A minibinder at the surface of an actinomycete acetyltransferase

The starting design was a 65-residue minibinder that rested two helices, and the loop joining them, against an acetyltransferase from actinomycetes. Every structure and every verdict on binding described here came from prediction rather than measurement.

Target sequence: MSVGPARLRAMTTDSFHLHQVASARDIDAHVRQALLECWVDVTNDGGAAGFPLPPIGTQQAAPALDTIIEGLAPHTSRLLTAWDGSELVGWLHLRRDSSPLTAHWGTVHHVQTHPSMRGRGIGAALTAHAHHVAAHEMGLEQLHLAARAGAGLETFYARLGWREIGRWPGALRLAPGDDRDEILMLLHL

Starting binder sequence: SREERRAFLEARIEELLEKVQEVEKEAIKESGGIDSYDTWSPEQKKADQGYLAEIRKAYRELAAL

Here is the predicted structure of the unmutated complex.
């Protein structure tokens, strides 16, 4: 069962289109490689994309990505992607927890916009689309995420309606002597 | 028709996202390249929030089809 909403049309030469993937069988080698390269580029540019020790290569990212791909399913796990022509310019992972106690909410992971596409509204577009998919396609009532302090992510998510509900001081070790707060954010859908 | 309404709403969301993109580009240019929402003017934040609210409304209408 593959689910993909109608792709939003390109609006200008700076336009991008949004897509989603809910099954491993819909990810070919080109898309897989694009996801890997985006993740590597974002991580190596200092982005908060989930790997602690840059620089990384595609071989370090591949096992984590393949685990995500293998777990894709329409009701529990989807990738949302943004494309400028044939170039992947951002993606995120939206999932529901496996526990029935927590099945009413989901989590957003690995939100990334390619560094070359800064200031083009891709992050806002991906996040707004994720809210729609979560609420209206997956039936979720809440979304949770954890944001790394120090890069303005909490104000970006607040702009999109998320609220900070707490912090773990120094929870994320990026390097020896470089600990960052982990900021817990909540969105009611 | 339902198909025509869906196409209208999808196009409207694309237009509103373009407006959000335009506000963001202008805000970054006016701050000298700083990519931080905290540096946006009250007018820019108001416009941005208006467009985002319309996007949320359009998505709700799309879901109701």
């Amino acid at each position: 069962m593959s689910v993909g909403p109608a792709r939003l049309r390109a609006m200008t030469t700076d336009s991008f289109h949004l897509h989603q993937v809910a099954s491993a069988r819909d990810i070919d080698a080109h898309v897989r490689q694009a996801l890997l390269e985006c993740w590597v580029d974002v991580t190596n540019d200092g982005g908060a994309a989930g790997f602690p020790l840059p620089p990384i290569g595609t071989q370090q990212a591949a096992p984590a990505l393949d685990t995500i791909i293998e777990g894709l399913a329409p009701h529990t796990s989807r990738l949302l992607t943004a494309w400028d022509g044939s170039e992947l310019v951002g993606w995120l992972h939206l999932r529901r927890d496996s526990s029935p106690l927590t099945a009413h909410w989901g989590t957003v992971h690995h939100v990334q916009t390619h560094p070359s596409m800064r200031g083009r509204g891709i992050g806002a577009a991906l996040t707004a689309h994720a809210h729609h998919v979560a609420a209206h396609e997956m039936g979720l009532e809440q979304l949770h995420l954890a944001a790394r302090a120090g890069a303005g992510l909490e104000t970006f998510y607040a702009r999109l309606g998320w609220r900070e509900i707490g912090r773990w001081p120094g929870a994320l070790r990026l390097a020896p002597g470089d600990d960052r707060d982990e900021i817990l954010m909540l969105l009611h859908l | 028709s339902r198909e025509e309404r869906r196409a209208f709403l999808e196009a409207r969301i694309e237009e509103l996202l373009e407006k959000v993109q335009e506000v963001e580009k202008e805000a970054i240019k006016e701050s000298g390249g700083i990519d931080s929402y905290d540096t946006w003017s009250p007018e820019q934040k108001k416009a941005d929030q208006g467009y985002l609210a319309e996007i949320r409304k359009a998505y709700r209408e799309l879901a109701a089809l």

The binder's first helix ran from the target's Arg9, Met11 and Ala125 to a target loop bearing Gly119 and Arg120. Its second helix lay along the target's Leu160, His132 and His136. Both helices and the connecting loop converged on the target's Arg159, which was met by the binder's Glu24, Tyr37, Trp40, Asp48 and Gln49. Each substitution was made in the binder, on the best design so far, and judged against it.

The substitution p.Tyr59Arg modified the second helix, and predicted affinity fell sharply. Tyr59 had packed against the target's His132, whereas the variant could not be placed on the target with confidence. A flat aromatic ring is a natural partner for a histidine, and a flexible, positively charged chain probably made a poor replacement. Tyrosine was retained.

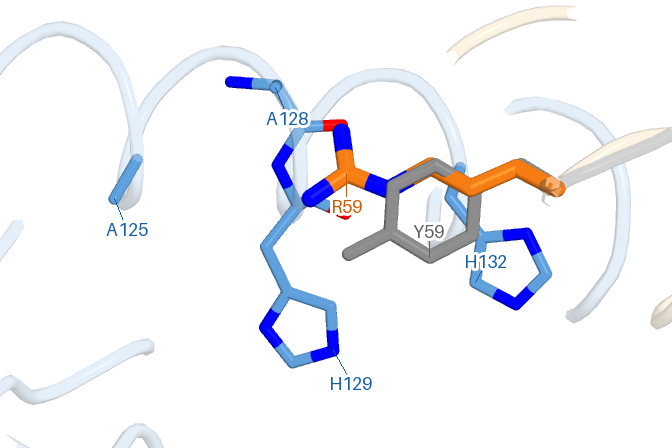
The p.Tyr59Arg variant laid onto the earlier pose near target Ala128, His129 and His132, with the old side chain gray, the new one orange and target residues blue. In every panel, a dashed line is a polar contact in that particular model; the text counts only contacts that most of the models share.

Following p.Glu24Lys, the binder was predicted to bind far more weakly. Glu24, in the first helix, had lain against the target's Gly119 and formed a salt bridge with its Arg159. No reliable pose emerged with lysine. Reversing the charge presumably cost the salt bridge and may have added repulsion, and the design was set aside.

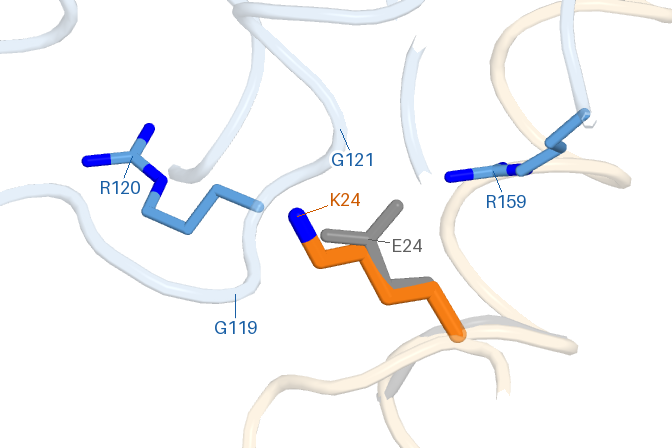
The p.Glu24Lys variant laid onto the earlier pose beside target Gly119, Arg120 and Arg159.

If p.Gln21Asn was made, modelled binding was worse. Gln21, in the first helix, had packed on the target's Arg120 and hydrogen-bonded to its backbone, and the variant's placement was uncertain. Asparagine holds the same amide on a shorter stem and is less comfortable in a helix, so it may have brought a polar group into the interface without a suitable partner. It was not adopted.

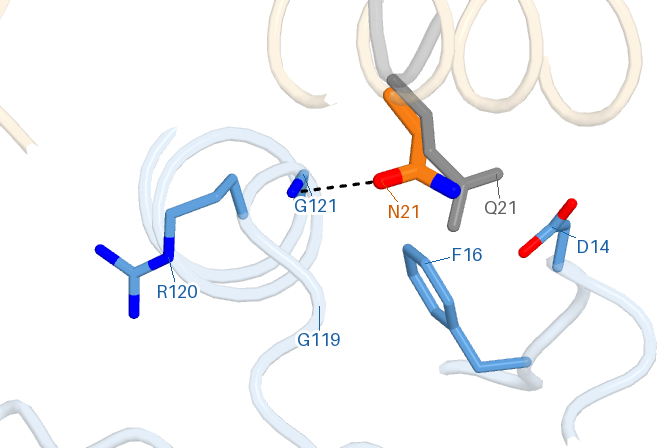
The substitution p.Gln21Asn, with target Asp14, Phe16, Arg120 and Gly121.

With p.Asp35Ser, computed affinity declined. Asp35, in the binder's loop, had only grazed the target's Arg118 and Gly119, yet the serine variant lacked a dependable pose. Such light contacts did not explain the loss, although a negative charge can attract a nearby arginine without touching it closely. Aspartate stayed.

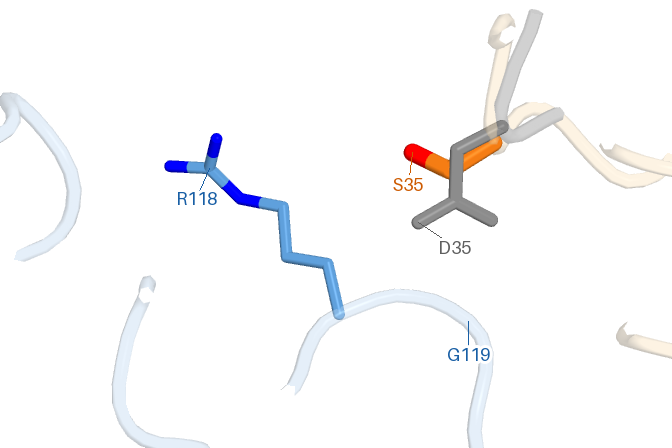
The substitution p.Asp35Ser, with target Arg118 and Gly119.

Through p.Asp38Gln the same loop was altered again, and predicted affinity dropped steeply. Asp38 had merely brushed the target's Thr155, and with glutamine the complex was no longer convincingly modelled. The contacts left this result unexplained; the aspartate may have shaped the loop or complemented the arginine-rich surface. The starting design remained the best so far.

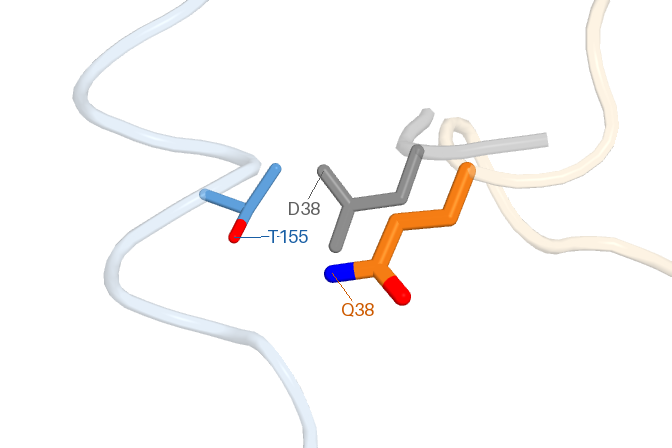
The substitution p.Asp38Gln, with target Thr155.

After p.Leu52Gln, the binder was expected to hold the target much more weakly. Leu52, in the second helix, had packed against the target's Leu160, a pairing that shields two nonpolar side chains from water. The variant found no well-defined position. A polar amide probably could not reproduce that close hydrophobic fit, and leucine was kept.

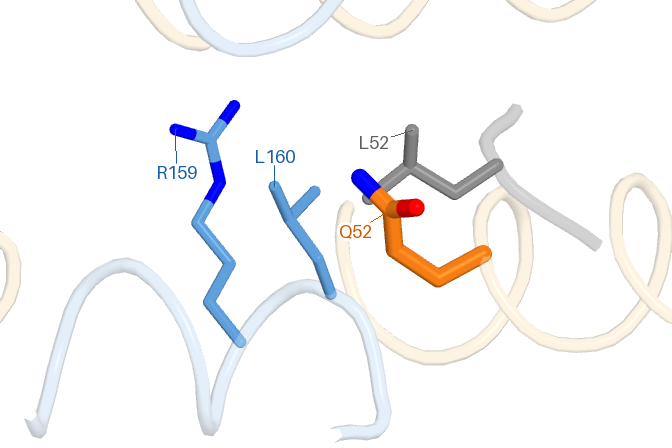
The substitution p.Leu52Gln, with target Arg159 and Leu160.

When p.Ala63Leu was introduced, predicted binding was far worse. Ala63, near the end of the second helix, had rested on the target's His136, and no trustworthy pose was obtained with leucine. Where a lone methyl group already reaches the target, a larger branched side chain may hold the surfaces apart. The substitution was dropped.

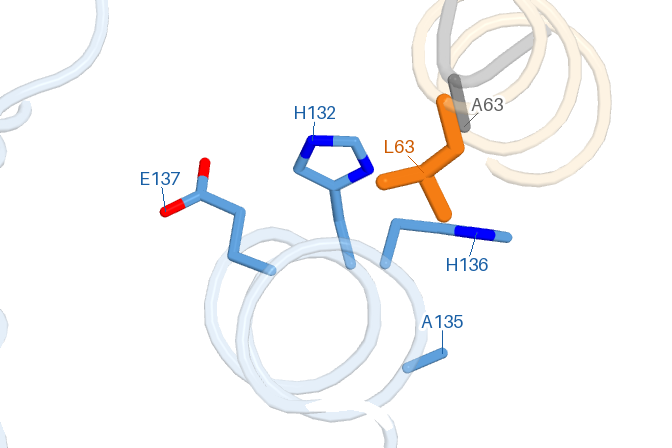
The p.Ala63Leu variant laid onto the earlier pose beside target His132, Ala135, His136 and Glu137.

With p.Glu24Ala, modelled affinity fell heavily. Alanine could neither pair with the target's Arg159 nor offer Gly119 as much surface as glutamate had, and the binding arrangement became uncertain. Since a neutral residue fared badly just as lysine had, repulsion was not needed to explain the losses at this position. The glutamate itself appeared to matter, and it stayed.

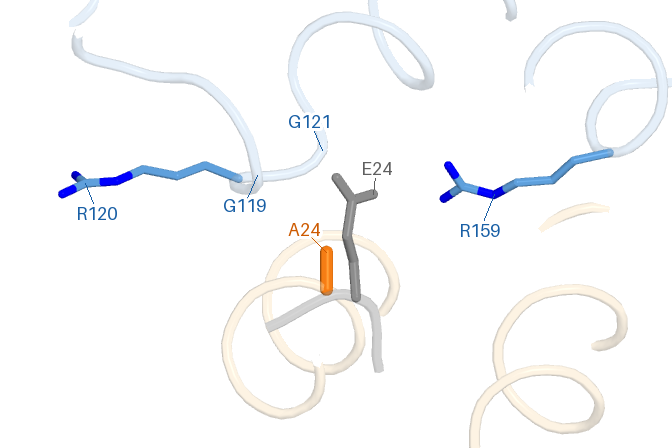
The substitution p.Glu24Ala, with target Gly119, Arg120 and Arg159.

It was through p.Leu52Trp that the second helix was next changed, and computed affinity fell a long way. Leucine's packing on the target's Leu160 gave way to a complex that could not be modelled reliably. Tryptophan is largely nonpolar, but broad and rigid. Read together with the glutamine result, this suggested that the site needed the right size and shape as well as hydrophobicity. Leu52 was again retained.

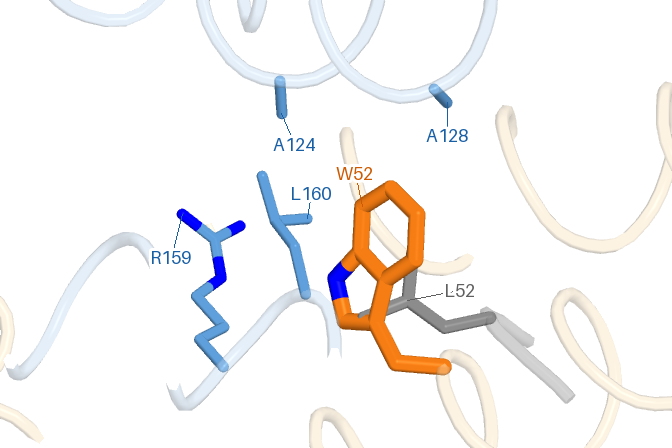
The substitution p.Leu52Trp, with target Ala124, Ala128, Arg159 and Leu160.

Following p.Tyr37His, predicted binding was much weaker. Tyr37, in the binder's loop, had lain against the target's Arg159, and the histidine variant did not settle into a credible pose. An electron-rich tyrosine ring suits the flat, positive end of an arginine, whereas the smaller imidazole probably covered it less well. The starting design still stood.

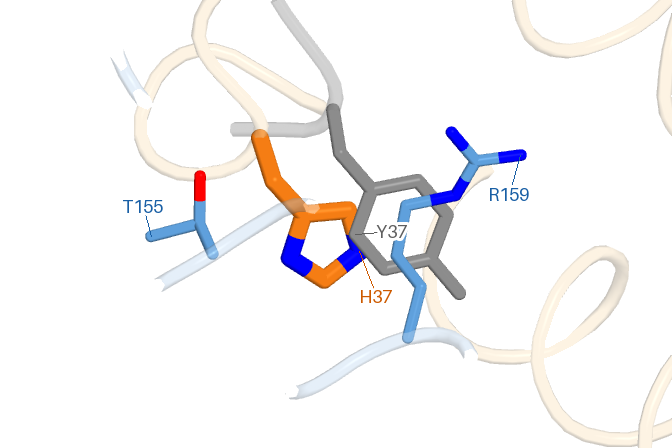
The substitution p.Tyr37His, with target Thr155 and Arg159.

If p.Lys25Glu was made, the binder was predicted to bind far better. Lys25, in the first helix, had packed against the target's Arg120, putting two positive side chains together. Glutamate preserved the packing and added a salt bridge, while the binder's Glu24 gained a hydrogen bond to the backbone of the target's Gly121. Turning likely repulsion into attraction plausibly seated this stretch of helix more closely. This became the best design so far.

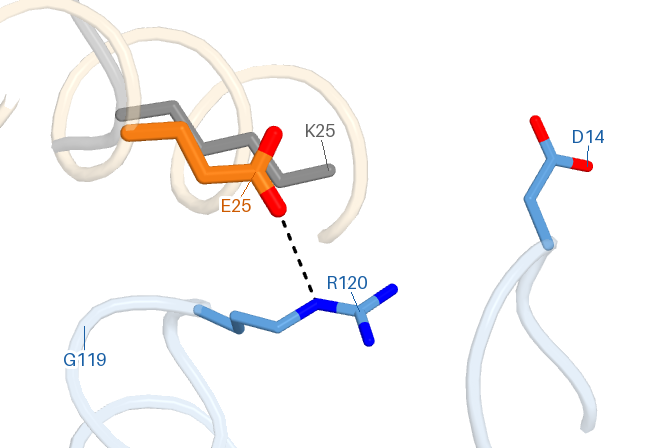
The substitution p.Lys25Glu, with target Asp14, Gly119 and Arg120.

With p.Leu17Met added to that design, expected affinity fell sharply. Leu17, in the first helix, had packed on the target's Ala125, and with methionine the pose was in doubt. Both side chains are hydrophobic, so the loss may have reflected shape, with the longer, more flexible methionine fitting less snugly than branched leucine. Only p.Lys25Glu was carried forward.

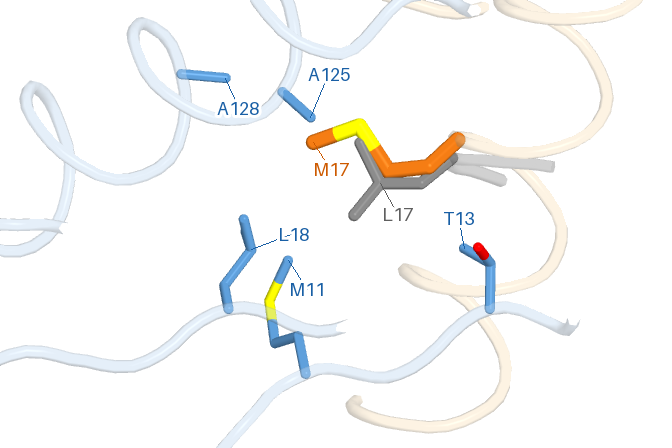
The substitution p.Leu17Met, with target Met11, Leu18, Ala125 and Ala128.

By way of p.Gln21Ala the first helix lost a polar side chain, and predicted affinity rose. In the design carrying Glu25, Gln21 still packed on the target's Arg120 but no longer hydrogen-bonded to its backbone. Alanine made only glancing contact with Arg120 and Gly121, so added contact did not explain the gain. It may have helped by favoring the helix and removing an amide that had lost that partner. This would also fit the asparagine result, though that came before Glu25 was present. The design with p.Lys25Glu + p.Gln21Ala became the best so far.

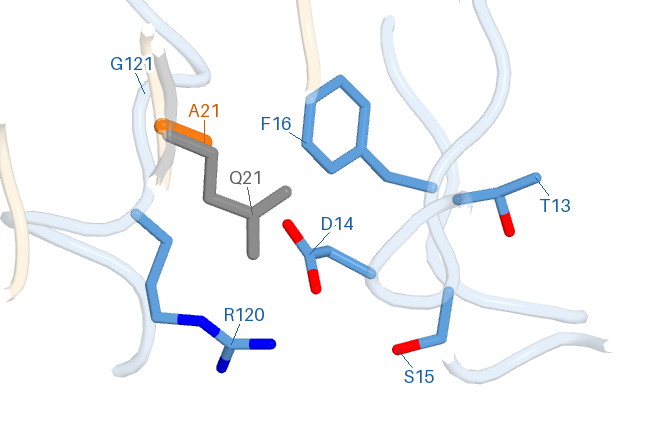
The substitution p.Gln21Ala, with target Asp14, Phe16, Arg120 and Gly121.

Following p.Glu14Phe, the binder was predicted to bind about as strongly as before. By this stage Glu14, in the first helix, made only marginal contact with the target's Arg7. Phenylalanine packed against the target's Phe16 and Leu18, and the binder's Tyr59 gained a hydrogen bond to the target's His129. The new contacts brought no evident net benefit, perhaps because losing the negative charge offset them. The substitution was not kept.

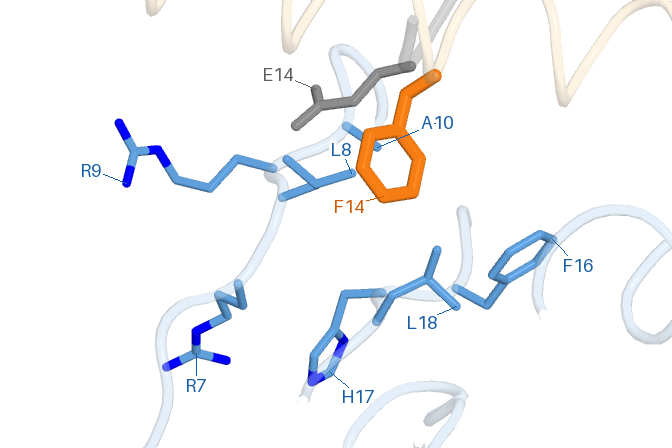
The substitution p.Glu14Phe, with target Arg7, Phe16 and Leu18.

When p.Gln49Tyr was made, modelled binding was far worse. Gln49, in the second helix, had hydrogen-bonded to the backbone of the target's Arg159, and the variant had no secure placement. A bulky ring probably could not put its hydroxyl where the slender glutamine had put its amide. Glutamine was retained.

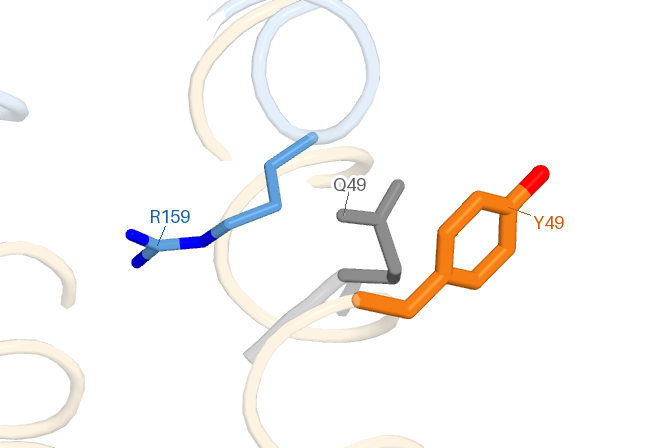
The substitution p.Gln49Tyr, with target Arg159.

The best design overall carried p.Gln21Ala + p.Lys25Glu. Its interface was modelled with confidence, and it was predicted to bind far better than the starting design.

Final binder sequence: SREERRAFLEARIEELLEKVAEVEEEAIKESGGIDSYDTWSPEQKKADQGYLAEIRKAYRELAAL

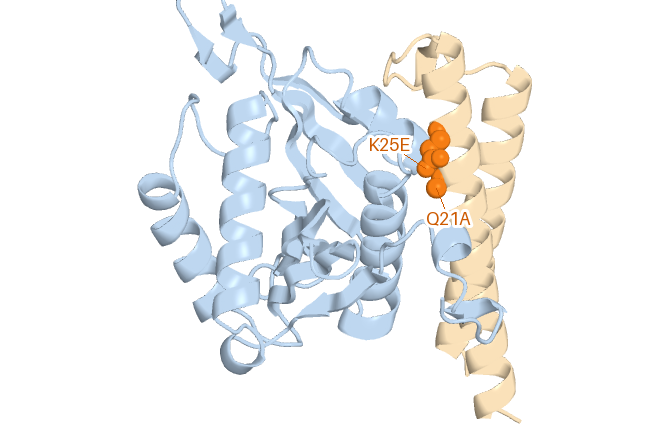
The whole final complex, with the target pale blue, the binder pale orange and the side chains changed by p.Gln21Ala + p.Lys25Glu as orange spheres.

The predictions favored a binder that met the target's arginines with acidic side chains: Glu24 for Arg159 and Glu25 for Arg120. Around Arg159 they also favored the binder's Tyr37 for aromatic packing and Gln49 for a hydrogen bond to the target's backbone. The binder's Trp40 and Asp48 completed that cluster, and its Ile28 lay on the target's Gly119, although none of these was varied. Elsewhere the preference was for a close fit, with Leu17 on the target's Ala125, Leu52 on its Leu160, Tyr59 on its His129 and His132, and a small Ala63 on its His136. Alanine was preferred at binder position 21, while phenylalanine at position 14 offered no advantage.

The predictions weighed against positive charge facing either arginine, extra bulk at binder positions 49, 52 and 63, and polar replacements for Leu52 or Tyr59. They also discouraged replacing the loop's Asp35 and Asp38, despite their slight contacts, and assuming that similar residues, such as leucine and methionine, were interchangeable on this surface.